Substitutions in a nanobody directed at a Roadblock/LC7 domain-containing protein

The target is a Roadblock/LC7 domain-containing protein from Nitrosopumilus sp.: MAEEISEYRVYEVRCKDVMEEEGVRFAGIIDESGKLLAGGFKPGVSPLEKDKEKFNRFLDRVIEISLRYEHKGTLGELNYVACRRDKVVLVSFPFPISKHLLLVSAEPNVSIEKLAEKICEIFGDSKLFSEWDMKTSN

The starting nanobody binder, numbered sequentially like the target, is: DVQLQASGGGSVQAGGSLRLSCVASQNLPSRYLLGWYRQVPGSQRERVALIIEDFTGYAGSVEGRFTISRDNAKNSIYLQMNNLKPEDSAVYYCRASYRKSYWGQGTQVTVSS

All structures and binding outcomes here are computed predictions, not assay measurements.

The first round substitutes T to N at binder position 56, S to H at position 97 and R to H at position 99. The binder is predicted to hold the target less firmly, and the parent sequence stays. In the parent, T56 in CDR2 hydrogen-bonds to the backbone of target E3 and I5, while in CDR3, S97 makes a backbone hydrogen bond to target R14 and R99 rests against target E121. The variant has no reliable placement, so the cause is unclear.

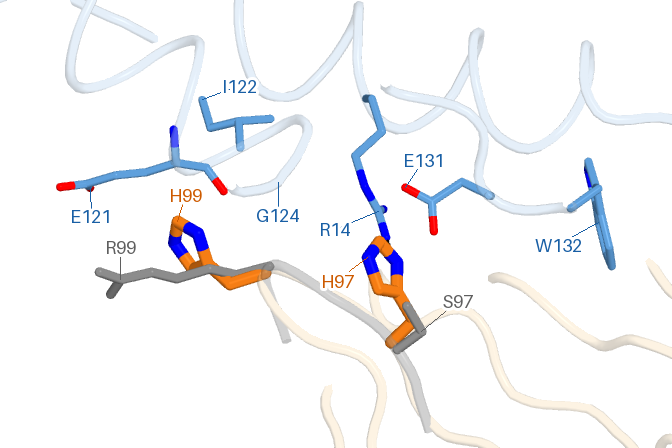
Binder S to H at position 97 and R to H at position 99 near target R14 and E121, with old side chains gray, new ones orange and target residues blue. Dashes in these pictures mark polar contacts in a single prediction; the description keeps to bonds found in a majority of the models.

For L to S at position 50, Y to R at position 98 and R to Y at position 99, the prediction is affinity-enhancing, and all three carry forward. Position 98 trades packing on target R14 and I122 for a salt bridge with D17. Y99 covers target I122 as well as E121, while position 50 gives up a marginal contact with I5. Charge and ring plausibly each find a better partner, although binder F55 and T56 lose contacts with target E3.

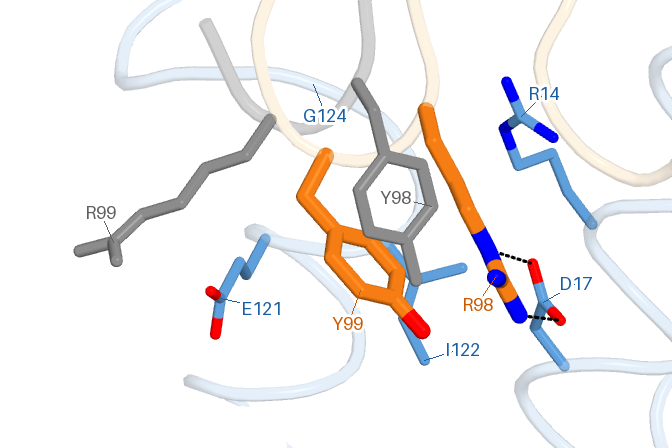
Y to R at position 98 and R to Y at position 99, with target R14, D17, E121 and I122.

Introduced into the parent sequence, R to K at position 31 and Y to F at position 99 are predicted to impair binding severely and are dropped. R31 in CDR1 bridges target D17 and E20, lies against V13 and K16, and makes a backbone hydrogen bond to R14. Lysine may not reproduce arginine's broad charged group, but the variant cannot be placed reliably and the lost Y99 hydroxyl could also matter.

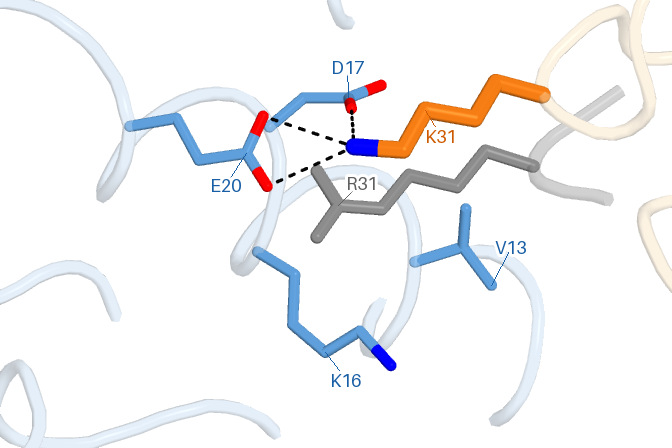
R to K at position 31, with target V13, K16, D17 and E20.

The next pair, G to R at position 57 and Y to H at position 99, seems not to matter for predicted binding, and the parent stays. Where glycine grazes target A2, R57 contacts S6 and forms a salt bridge with E7. H99 keeps target I122 but loses E121, so a gain and a loss may cancel.

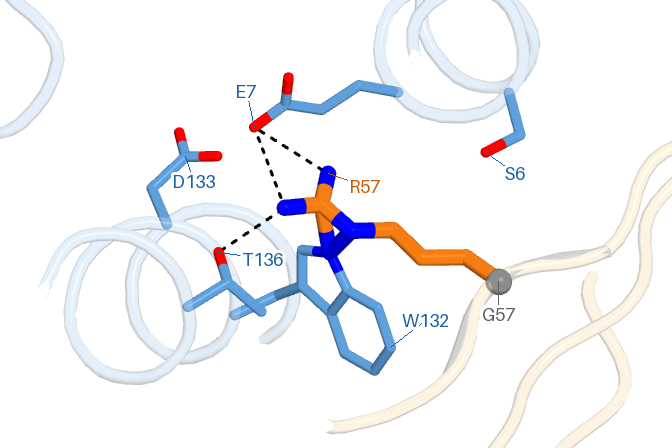
G to R at position 57 near target S6 and E7, with the old binder laid onto the new pose.

If the binder is given R to W at position 31 and L to F at position 33, it is expected to bind far worse, so neither is kept. Tryptophan cannot form the salt bridges of R31, and phenylalanine may crowd the place where L33 meets target V10 and W132. No dependable structure emerges to separate these explanations.

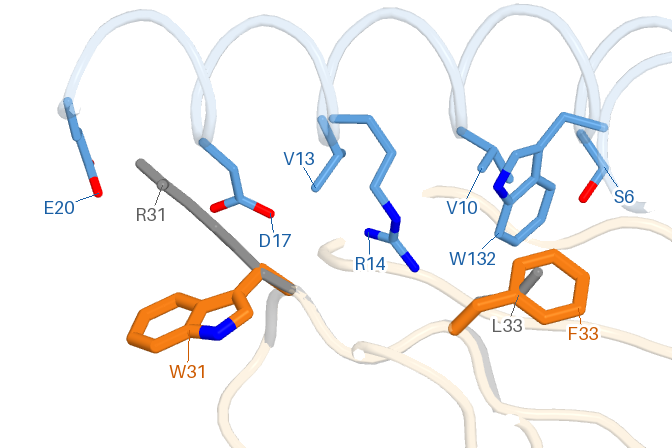
R to W at position 31 and L to F at position 33 near target V10, D17, E20 and W132, with the variant laid onto the earlier pose.

With L to I at position 33 and F to P at position 55, the modelled binder holds the target much less firmly, and the parent is retained. Isoleucine changes the shape offered to target V10 and W132. Proline removes the ring lying against target R9 and may distort CDR2, although the variant's placement is too uncertain to tell.

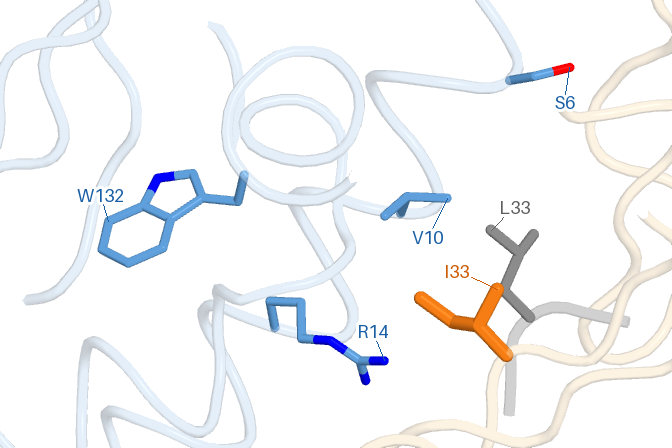
L to I at position 33, with target V10 and W132.

For R to F at position 31 and E to D at position 53, the prediction is strongly affinity-reducing, and both are discarded. No trustworthy arrangement is found. Phenylalanine has no charge for target D17 and E20, and aspartate may be too short for the salt bridge that binder E53 makes with target K16.

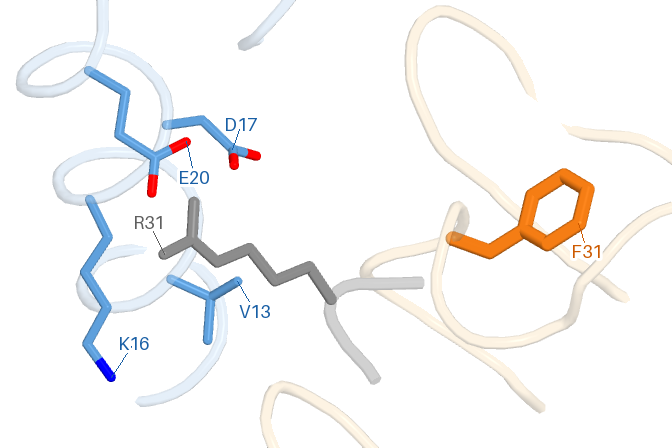
R to F at position 31 near target V13, K16, D17 and E20, with the variant laid onto the earlier pose.

Swapped into the parent sequence, A to T at position 59 and R to L at position 98 greatly impair predicted binding and are not adopted. The variant has no settled position on the target. Since A59 makes no lasting contact, loss of the salt bridge from R98 to target D17 is the likelier cause.

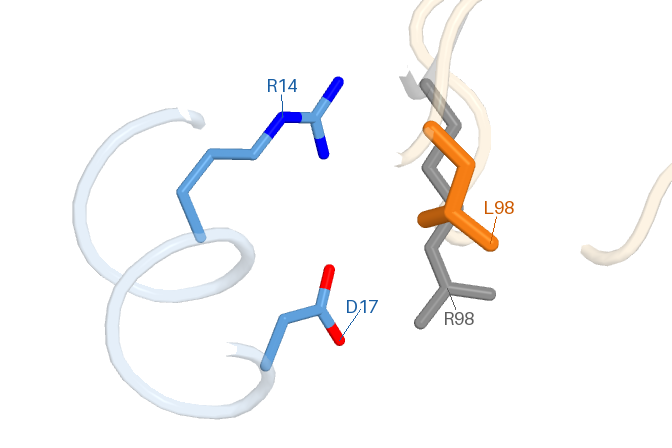
R to L at position 98, with target R14 and D17.

In CDR2, F to E at position 55 and Y to S at position 58 seem to help predicted binding, and both join the parent sequence. E55 keeps the contact with target R9 and adds a salt bridge. Whereas Y58 only brushes target A2, S58 pairs backbone to backbone with E3 and E4. The binder shifts, gaining salt bridges from its framework R47 to target E4 and from its E53 to target R9. These gains apparently outweigh the contacts lost between binder L33 and target W132 and between binder R95 and target E131.

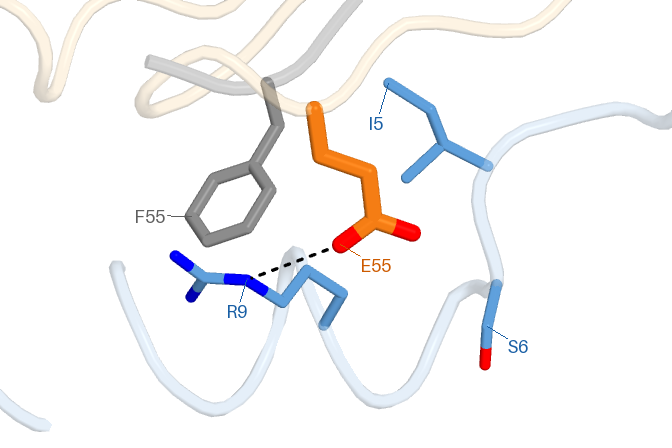
F to E at position 55, with target I5, S6 and R9.

Given I to S at position 51 and S to E at position 97, the binder is expected to bind better, and both carry forward. Position 51 still only skims target I5, and position 97 keeps its backbone hydrogen bond to target R14. Binder E55 now also rests on target I5, but the contacts otherwise leave the improvement unexplained.

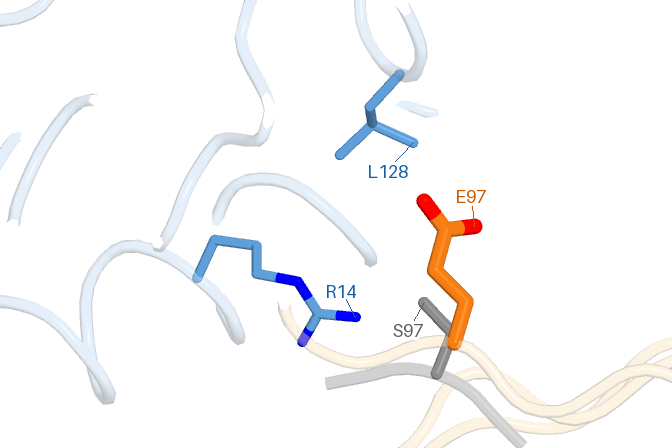
S to E at position 97, with target R14 and L128.

With E to D at position 53 and E to V at position 55, the binder is predicted to hold the target less firmly, and the parent stays. D53 retains target V13 but loses the salt bridges with R9 and K16. V55 still touches target R9 but loses that salt bridge and the I5 contact. This patch appears to need both the charge and the reach of glutamate.

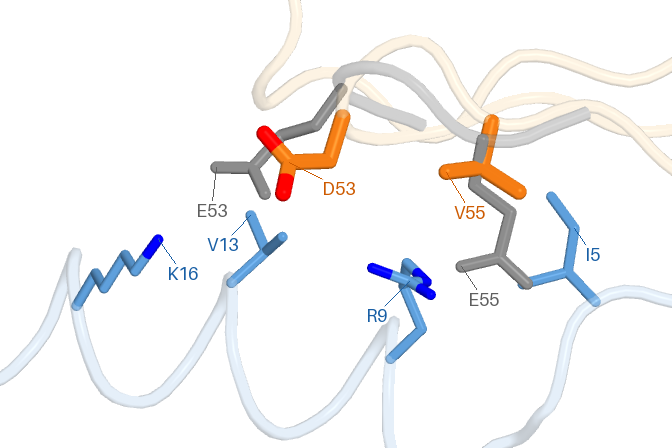
E to D at position 53 and E to V at position 55, with target I5, R9, V13 and K16.

For I to E at position 52 and T to H at position 56, the computed effect is strongly affinity-reducing, and neither is kept. I52 sits among target I5, V10 and V13, whereas T56 is by now marginal. The variant cannot be positioned with any certainty, but burying a charge in that hydrophobic patch is probably costly.

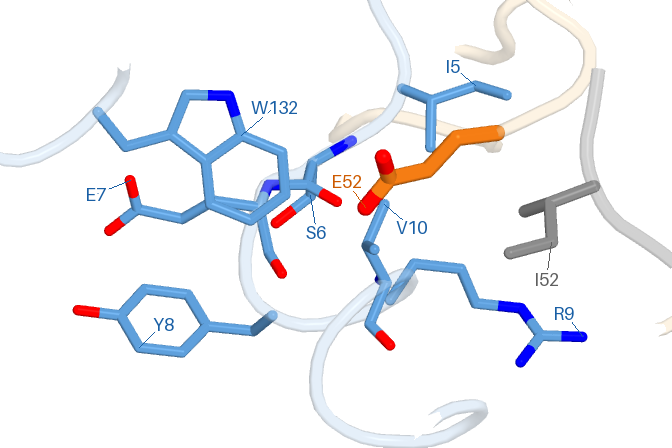
I to E at position 52 near target I5, R9 and V10, with the variant laid onto the earlier pose.

Placed in the parent sequence, S to T at position 50, S to G at position 58 and Y to D at position 99 sharply impair predicted binding and are dropped. Position 50 stays peripheral, and G58 keeps the backbone bond to target E3 but not E4. Y99 lies against target D17, E121 and I122, whereas D99 loses this packing and brings a negative charge close to E121, a likely source of repulsion.

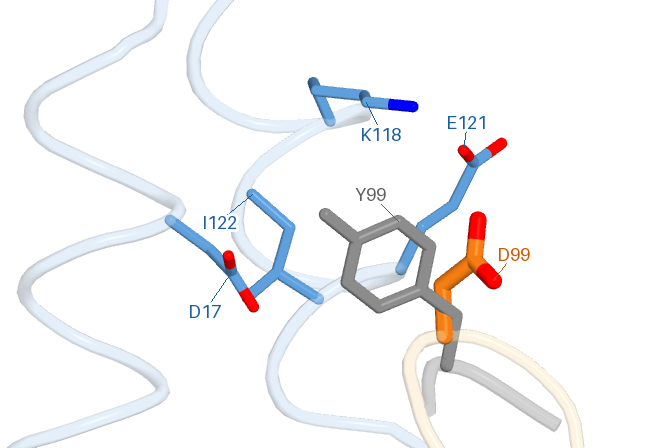
Y to D at position 99, with target D17, K118, E121 and I122.

The pair S to T at position 51 and R to Y at position 98 seems to hurt predicted binding greatly, so the parent remains. Position 51 changes little. Y98 regains target R14 and I122 but offers D17 a hydrogen bond in place of a salt bridge, and binder R31 loses target V13, K16 and E20. The ring may unsettle the neighboring CDR1.

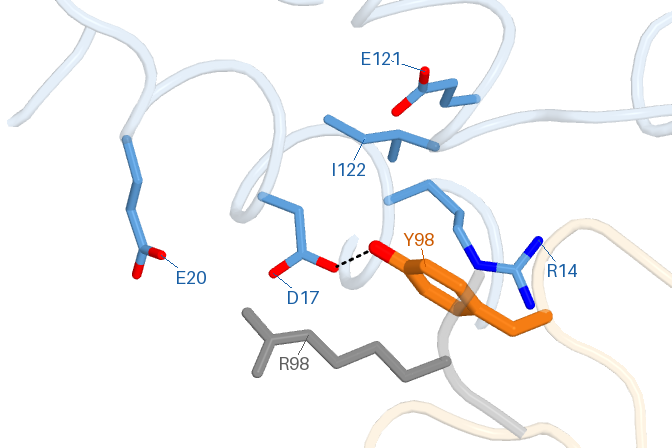
R to Y at position 98, with target R14, D17, E20 and I122.

If the binder is given I to F at position 52 and S to T at position 58, the prediction is far worse binding, and both are set aside. No credible complex emerges. Phenylalanine may be too bulky for target I5, V10 and V13, or branched threonine may disturb the backbone pairing with E3 and E4.

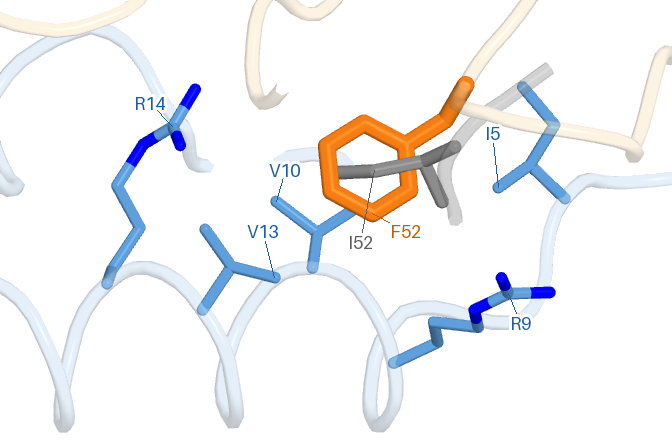
I to F at position 52, with target I5, V10 and V13.

With S to W at position 58 and Y to K at position 99, the modelled binder holds the target less firmly, and the parent stays. W58 lies against target M1 and E3 but loses the backbone bond to E4. K99 keeps target E121 and I122 and trades the D17 contact for a salt bridge with E21. The new contacts apparently do not repay those lost.

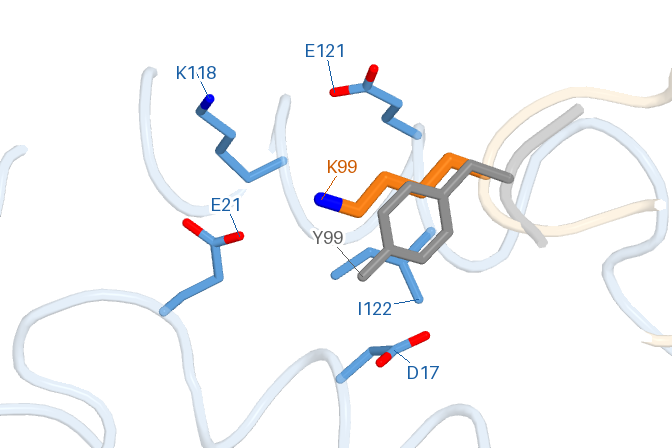
Y to K at position 99, with target D17, E21, E121 and I122.

The best design comes from the tenth round and carries S50, S51, E55, S58, E97, R98 and Y99. It is predicted to bind far better than the start, although its modelled interface is only moderately certain. Its sequence is: DVQLQASGGGSVQAGGSLRLSCVASQNLPSRYLLGWYRQVPGSQRERVASSIEDETGSAGSVEGRFTISRDNAKNSIYLQMNNLKPEDSAVYYCRAERYKSYWGQGTQVTVSS

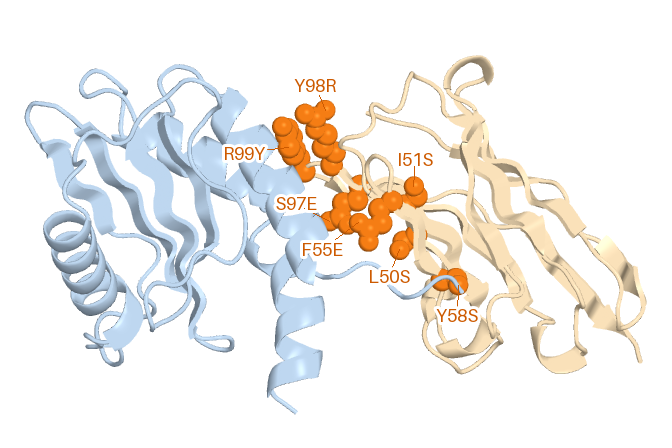
The whole final complex, with the target pale blue, the binder pale orange and side chains that differ from the start as orange spheres.

The predictions favor a hydrophobic center surrounded by matched charges, though every round combines substitutions and individual roles remain inferred. The center is binder I52 against target I5, V10 and V13, with L33 also on V10. Arginines at binder positions 31 and 98 meet target D17, with R31 also reaching E20. Glutamates at binder positions 53 and 55, supported by D54, meet target R9, and E53 also reaches K16. Binder Y99 covers target I122 and E121, while serine at position 58 allows backbone pairing with target E3 and E4, and binder R47 adds a salt bridge to E4. The predictions weigh against replacing R31 or R98, shortening or neutralizing the two glutamates, putting charge or bulk at position 52, and placing an acid at position 99.